Target, cytochrome B5 from Clostridium: MPTEFTINELQKYNGRNGMAALVAINGTVYDVADVKAWQNGVHFGVMAGKDVTKAFLNCHSENKDKILSNLRVVGTLID

Starting nanobody (VHH), numbered sequentially along the chain: DVQLVESGGGLVQPGGSLRLSCAASESISNINNLAWYRQGPGEQRELVAVIANNGNTLYADSVKGRFTISRDNAKNMVYLLMSNLRPEDTAVYYCNRGRRGPWGQGTQVTVSS

Folding the sequences together gives this model.
Amino acid sequence: MPTEFTINELQKYNGRNGMAALVAINGTVYDVADVKAWQNGVHFGVMAGKDVTKAFLNCHSENKDKILSNLRVVGTLID
Amino acid sequence: DVQLVESGGGLVQPGGSLRLSCAASESISNINNLAWYRQGPGEQRELVAVIANNGNTLYADSVKGRFTISRDNAKNMVYLLMSNLRPEDTAVYYCNRGRRGPWGQGTQVTVSS
Repeated sequence: MPTEFTINELQKYNGRNGMAALVAINGTVYDVADVKAWQNGVHFGVMAGKDVTKAFLNCHSENKDKILSNLRVVGTLID
Repeated sequence: DVQLVESGGGLVQPGGSLRLSCAASESISNINNLAWYRQGPGEQRELVAVIANNGNTLYADSVKGRFTISRDNAKNMVYLLMSNLRPEDTAVYYCNRGRRGPWGQGTQVTVSS
């Protein structure tokens, strides 16, 4: 698994067919496979493999830094 | 464009330590990912470490446990503390924001007896 992802490469990591479940938020790529309490109302199975910045910021405006601090960073978006 | 200027490189012996600095021309408070890259002789530039605004970090496997990235948003600085240096760490080190924008001149680190 790379540590730098284009948006197209990220799409492969959708949590299906044995692939890791990854999301991008503000250009940082996080592993969300084991996060049961992922940001109250965001469902990783639906949003894995995507840049979810807008949805995350709209949904969790009060607790963003705390939620992000609990996520495992696996890489960054490029391009 | 924010300009990022690297410094603190030099000649060190194997097992030694060195701290690199990256000074930004503008505020980095709104830049989420700041990173160190390196390019050894005849090699492509590779990612070394990343630090996000929330303090989350990522390290290349080759430097885990030896290098520490940090940032000081108030001073517009990014740092790379390198410990237990090895000859294979010899490279020009660059600071960048996820391969976006211009690359600086870099700072040479040479690890040799």

However plausible they look, the structures and binding effects below were all computed, not measured.

The first round combined Asn32Phe in CDR1, Asn54Glu in CDR2 and Gly98Leu in CDR3. The starting nanobody had no reliable placement on the target, so the old residues had no assignable contacts. These substitutions were predicted to impair binding. The variant could not be placed reliably either, leaving the reason unknown, and the start remained the working design.

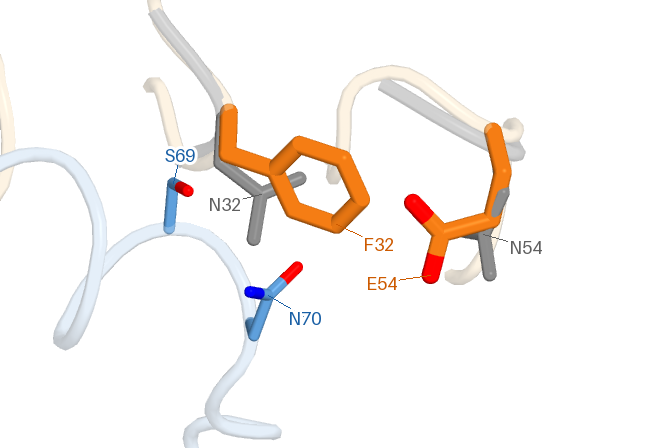
Asn32Phe and Asn54Glu near target Ser69 and Asn70 (blue), with old side chains in gray overlaid on the new pose and new ones in orange. Here and below, any dashes link polar atoms that lie close in one sampled model; only those that persist from model to model count as bonds in the text.

Round 2 tried Asn56Trp and Leu58Phe in CDR2 with Arg99Trp in CDR3, again with no known contacts to start from. The three aromatics were predicted to impair binding and were dropped. Their extra hydrophobic surface produced no convincing binding mode.

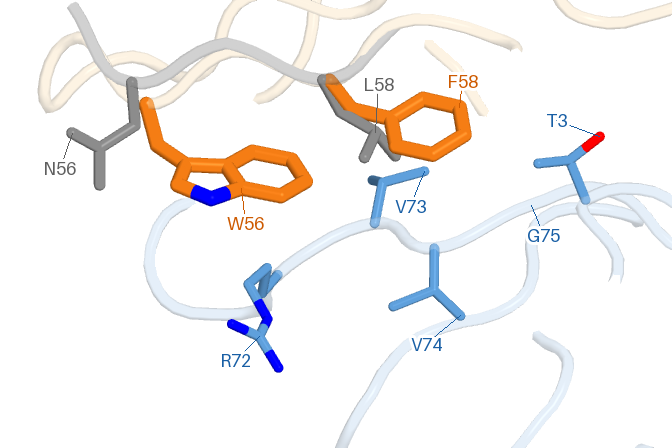
Asn56Trp and Leu58Phe, with the old binder overlaid on the new pose, near target Thr3, Arg72, Val73 and Val74.

Round 3 brought Asn32Phe and Asn54Glu back to the unplaced starting design, this time with Asn33Ser in CDR1. This set was predicted to improve binding and became the working design. A defined interface appeared, in which Ser33 hydrogen-bonded to target Thr28 and Phe32 grazed target Asn26. Glu54 hydrogen-bonded to target Tyr30 and lay against that ring, Asp65 and Leu68. The short serine probably let CDR1 approach the target's strand closely while still supplying a polar partner.

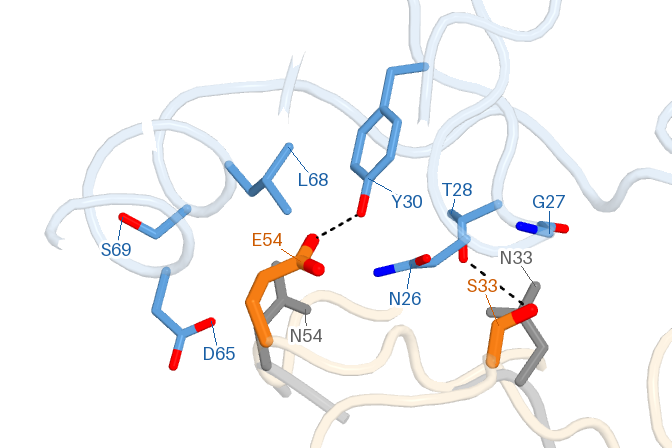
Asn33Ser and Asn54Glu with target Thr28, Tyr30, Asp65 and Leu68.

In round 4 the substitutions were Asn30His and Phe32Leu in CDR1, plus Asn56Met. Binder Asn30 had no steady partner and Phe32 only brushed target Asn26, but Asn56 hydrogen-bonded to the backbone of target Leu68 and Leu71 and rested on Val73. The combination was predicted to impair binding severely. The pose became uncertain, possibly in part because methionine could not reproduce the amide's hydrogen bonds.

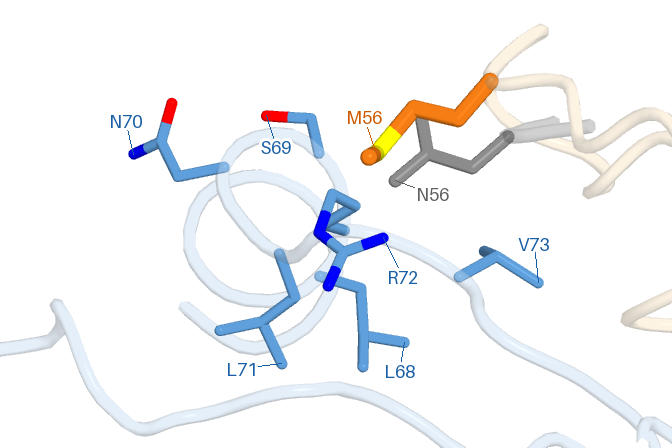
Asn56Met beside the target stretch from Leu68 to Val73.

Round 5 made a single substitution, Gly98Leu, where the glycine had only skimmed target residues Thr76 through Asp79. It was predicted to improve binding greatly and was carried forward. Leu98 packed against target Gly27 and Thr76, probably filling space that glycine left empty. Elsewhere, binder Leu58 gained contact with target Gly75, while Arg99 lost its packing on target Ile78 and Arg100 its salt bridge to target Asp79.

This design differed from the round 1 variant only by Asn33Ser. That comparison isolated the serine's value, since the same Phe32, Glu54 and Leu98 had given no defined interface with asparagine at position 33.

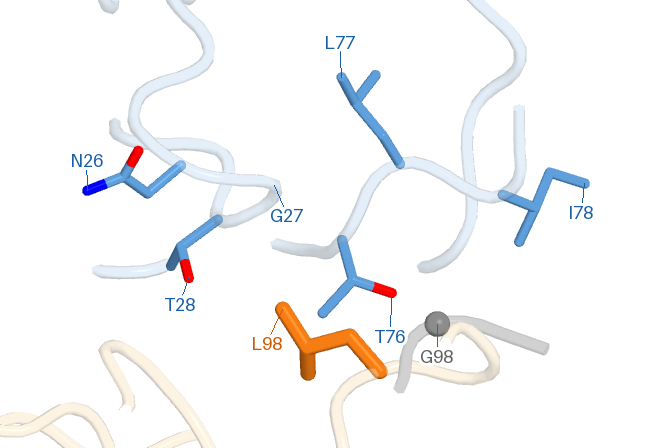
Gly98Leu among target Gly27, Thr28, Thr76 and Leu77.

Round 6 introduced Val50Leu in CDR2, Glu54Tyr and Arg99Gln. Val50 had sat on target Thr76, Glu54 had engaged target Tyr30, Asp65 and Leu68, and Arg99 had formed a salt bridge with target Glu4. Together the changes were predicted to impair binding sharply.

Leu50 made only glancing contacts, and Gln99 reduced the salt bridge to a hydrogen bond. Tyr54 hydrogen-bonded to target Asp65 instead of Tyr30 and packed against Asp65, Leu68 and Ser69. Binder Phe32 reached target Phe56, but framework Leu47 came away from target Glu4. The losses around target Glu4 and Thr76 may have outweighed the gains.

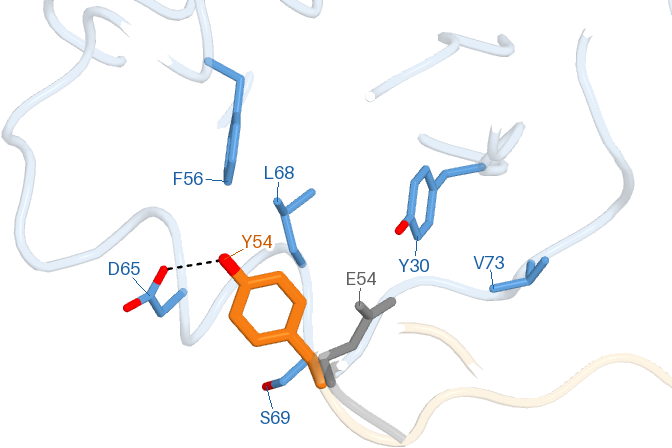
Glu54Tyr with target Tyr30, Phe56, Asp65, Leu68 and Ser69.

Phe32Trp, Ser33Thr and Leu98Asp made up round 7. In the working design, Phe32 had no persistent contact, Ser33 bonded to target Thr28, and Leu98 covered target Gly27 and Thr76. The set was predicted to impair binding by a wide margin.

Several contacts were nevertheless added. Trp32 packed against target Ile25, Asn26, Leu57 and Leu68 and hydrogen-bonded to Tyr30, while Thr33 kept the bond to target Thr28 and added one to the Asn26 backbone. Binder Leu58 shifted from target Gly75 to Thr3. Asp98, however, scarcely reached target Asn26, and losing the leucine's packing was a likely cost, though it was not tested alone.

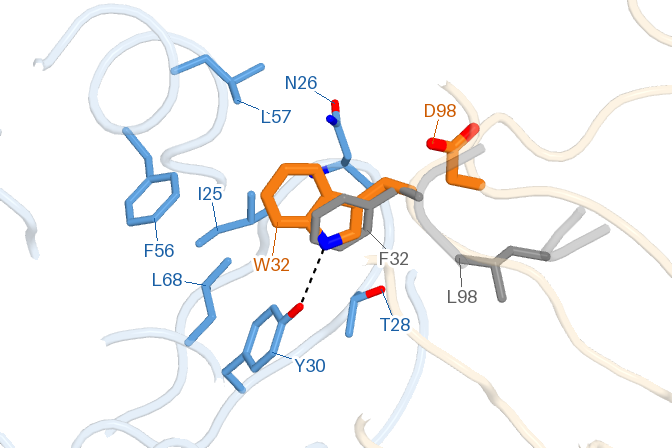
Phe32Trp and Leu98Asp with target Ile25, Asn26, Tyr30, Leu57 and Leu68.

Round 8 tested Ser33Gly, Leu98Arg and, also in CDR3, Arg100Pro. Ser33 had held target Thr28 and Leu98 had lain on target Gly27 and Thr76, whereas Arg100 only brushed target Gly27, Leu77 and Asp79. These changes were predicted to impair binding strongly, and no dependable pose remained. The missing hydroxyl, a charge at a packing site and a proline constraining the loop could each have contributed.

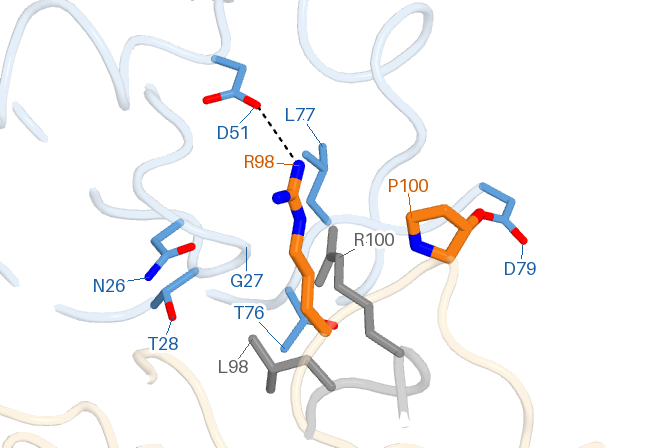
Leu98Arg and Arg100Pro near target Gly27, Thr76, Leu77 and Asp79.

Next, round 9 combined Ser33Ala, Ala52Ser in CDR2 and Leu98Trp. Ala52 had hardly touched target Tyr30, while the other two positions supplied the bond to target Thr28 and the packing on Gly27 and Thr76. A large impairment of binding was predicted, with no trustworthy placement. Alanine could not make the serine's hydrogen bond, and tryptophan may have been too large for the leucine's space.

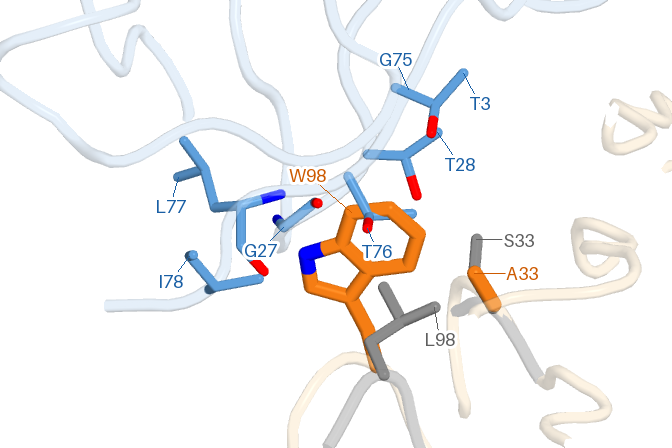
Leu98Trp and Ser33Ala overlaid on the earlier pose, with target Gly27, Thr28 and Thr76.

Round 10 stayed within CDR2, with Ala52Val, Asn56Ser and Leu58Met. Ala52 had been at the edge of target Tyr30, Asn56 had bonded to the backbone of target Leu68 and Leu71, and Leu58 had lain along target Val73, Val74 and Gly75. The trio was predicted to improve binding, and all three entered the working design.

Met58 packed against target Thr3, Val73 and Val74, while Val52 and Ser56 made only light contacts. Glu54 gained packing on target Ser69 but lost its bond to Tyr30, and Arg100 hydrogen-bonded to the backbone of target Leu77. Flexible methionine may have fitted this surface better, but no substitution could be credited alone. Binder Asn56's hydrogen bonds proved dispensable here, so their loss was probably not the whole story in round 4.

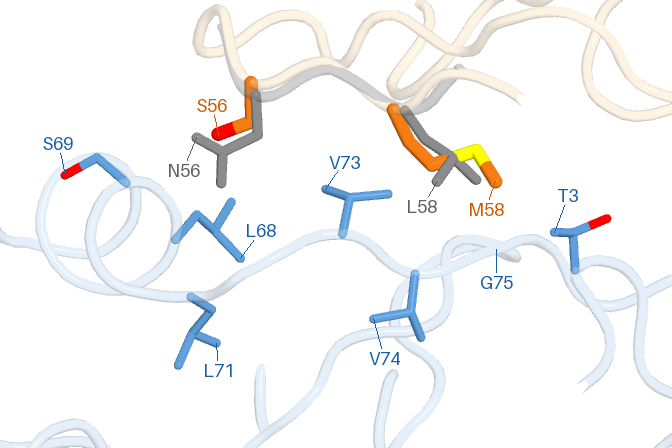
Leu58Met and Asn56Ser with target Thr3, Leu68, Leu71, Val73 and Val74.

Round 11 applied Phe32Asn, Glu54Asp and Arg99Tyr. By then Phe32 nestled against target Ile25, Asn26, Thr28 and Leu68, Glu54 rested on target Asp65, Leu68 and Ser69, and Arg99 still paired with target Glu4. The substitutions were predicted to impair binding heavily, and the complex was no longer well defined. Shortening two packing side chains while removing a salt bridge probably gave up too much.

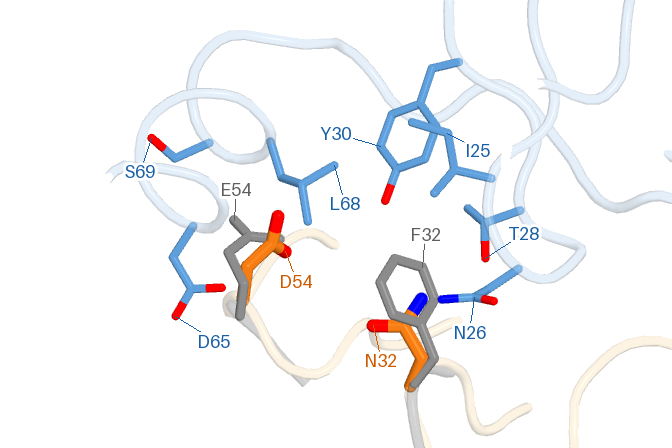
Phe32Asn and Glu54Asp overlaid on the earlier pose, with target Ile25, Asn26, Asp65 and Leu68.

In round 12, Phe32Leu, Val52Asp and Arg99Lys replaced the ring lying on target Ile25 and Leu68, a valine lightly touching target Thr28, Tyr30 and Val73, and the partner of target Glu4. Binding was predicted to be greatly impaired. No reliable contacts could be read. Two substitutions were fairly conservative, which made an aspartate near largely nonpolar surface a reasonable but unproven suspect.

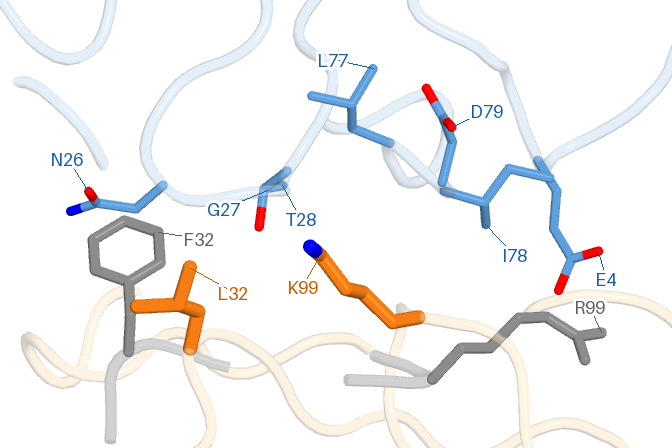
Phe32Leu and Arg99Lys with target Glu4, Asn26, Thr28 and Asp79.

Round 13 used Ser33Gly, Leu98Tyr and Arg99Glu, at positions that had contacted target Thr28, the Gly27 and Thr76 pair, and Glu4, respectively. This was predicted to impair binding severely, and the nanobody had no settled position. The charge reversal would have set one carboxylate against another, plausibly compounding the loss of the serine's hydrogen bond.

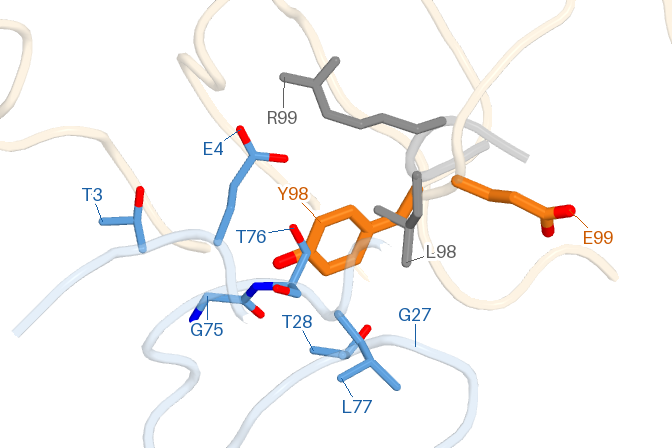
Leu98Tyr and Arg99Glu overlaid on the earlier pose, with target Glu4, Gly27 and Thr76.

Round 14 restored a starting residue through Ser33Asn, alongside Val50Ile and Leu98Tyr. Ser33 had bonded to target Thr28, and both Val50 and Leu98 had pressed on target Thr76. The changes were predicted to impair binding substantially, leaving no credible pose. All three side chains grew, so crowding was a possible cause, consistent with the earlier preference for serine over asparagine.

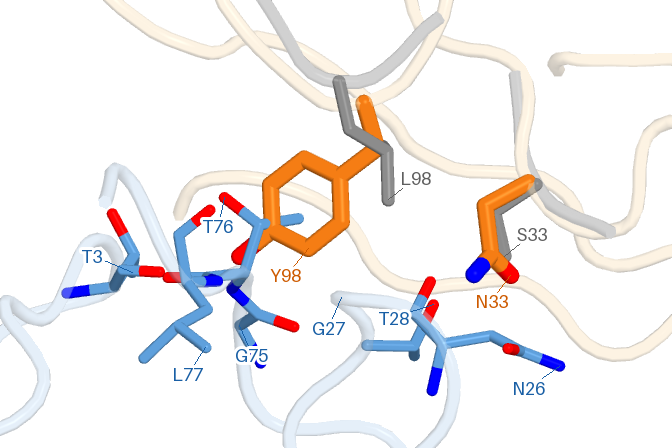
Leu98Tyr and Ser33Asn overlaid on the earlier pose, with target Asn26, Gly27, Thr28 and Thr76.

Phe32Lys, Ser33Arg and Val52Phe followed in round 15. All three old residues had met target Thr28, through packing, a hydrogen bond and a faint touch, respectively. The prediction was strongly impaired binding, with the placement unresolved. Two long cationic side chains and a bulky ring probably suited this uncharged patch poorly.

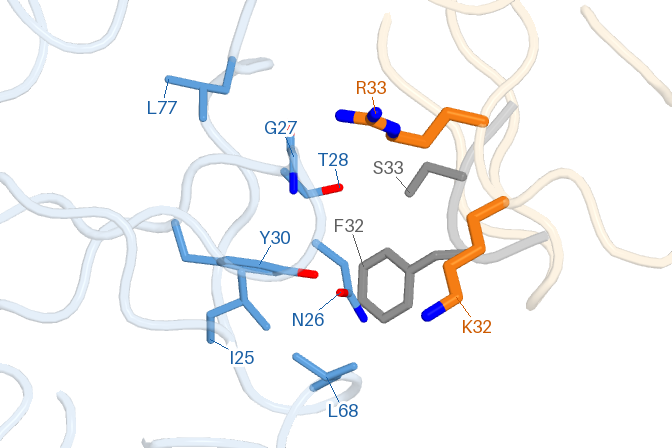
Phe32Lys and Ser33Arg with target Ile25, Asn26, Thr28, Tyr30 and Leu68.

Round 16 combined Phe32Asp, Ser33Ala and Ser56Asp. Phe32 had covered the patch around target Ile25 and Leu68, Ser33 had bonded to target Thr28, and Ser56 had loosely bordered target Leu68, Ser69, Leu71 and Val73. These were predicted to impair binding greatly, and no clear interface emerged. Besides removing a ring and a hydrogen bond, they added charges that may have been costly to pull out of water.

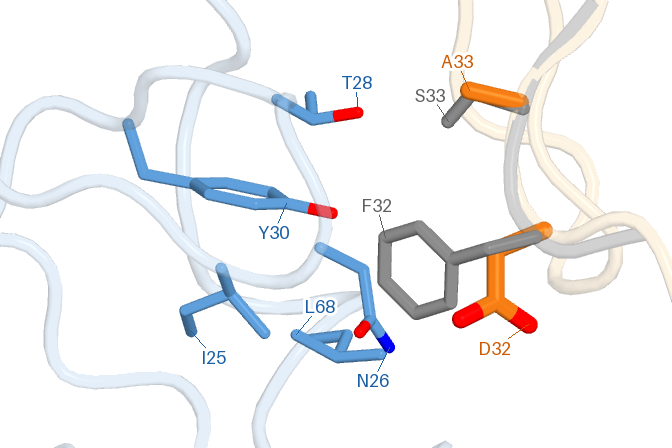
Phe32Asp and Ser33Ala overlaid on the earlier pose, with target Ile25, Thr28, Tyr30 and Leu68.

Round 17 tested Glu54Leu alone, replacing the glutamate that lay against target Asp65, Leu68 and Ser69. This one substitution was predicted to impair binding drastically, and the pose became unreliable. The contacts did not readily explain it, since the glutamate had no salt bridge and sat beside an acidic residue. Its combination of reach and a charged tip may have suited a partly exposed site.

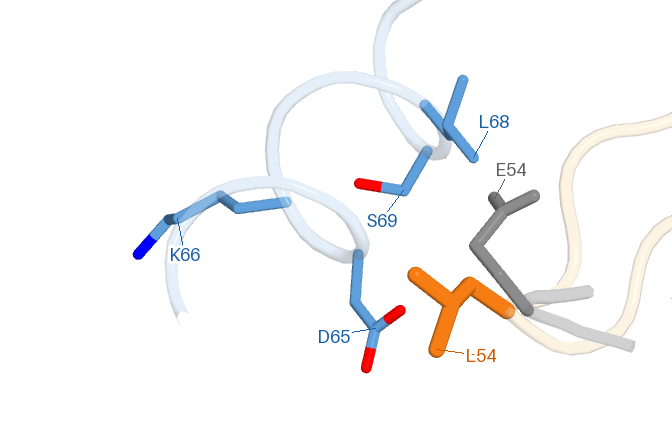
Glu54Leu beside target Asp65, Lys66, Leu68 and Ser69.

The best design overall was the working design from round 10, which carried Asn32Phe, Asn33Ser, Ala52Val, Asn54Glu, Asn56Ser, Leu58Met and Gly98Leu. Together these were predicted to improve binding greatly over the start, with a confidently modelled interface.

Its sequence: DVQLVESGGGLVQPGGSLRLSCAASESISNIFSLAWYRQGPGEQRELVAVIVNEGSTMYADSVKGRFTISRDNAKNMVYLLMSNLRPEDTAVYYCNRLRRGPWGQGTQVTVSS

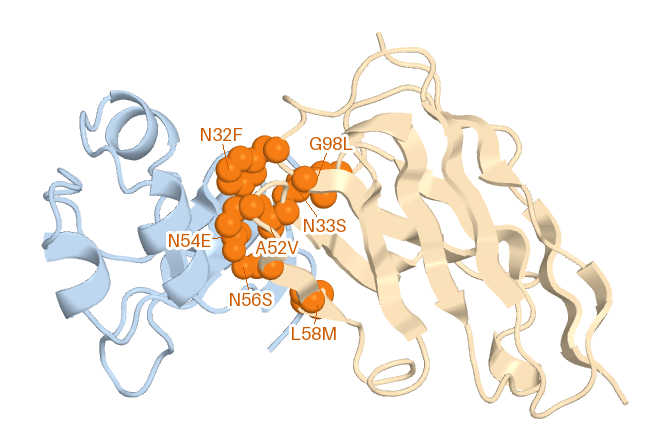
The whole complex, with the target in pale blue, the binder in pale orange and side chains that differ from the start as orange spheres.

For this target, the predictions most clearly favored three binder residues, each supported by a comparison at that position alone. These were a small serine at 33 to hydrogen-bond with target Thr28, an aliphatic leucine at 98 to pack on target Gly27 and Thr76, and a glutamate at 54 against target Asp65, Leu68 and Ser69.

With less direct support, they favored phenylalanine at 32 over target Ile25 and Leu68, a compact valine at 50 on target Thr76, methionine at 58 across target Thr3, Val73 and Val74, and arginine at 99 opposite target Glu4. Binder Leu47 also packed on that glutamate, Arg100 bonded to the backbone of target Leu77, and small uncharged residues sufficed at 52 and 56.

The predictions disfavored leucine at binder position 54. They also went against combinations that put charge at 32, 33, 52 or 98, placed an aromatic ring at 98, removed the hydroxyl at 33 or replaced Arg99. Extra contacts from larger aromatics did not rescue variants that had given up packing on target Thr76.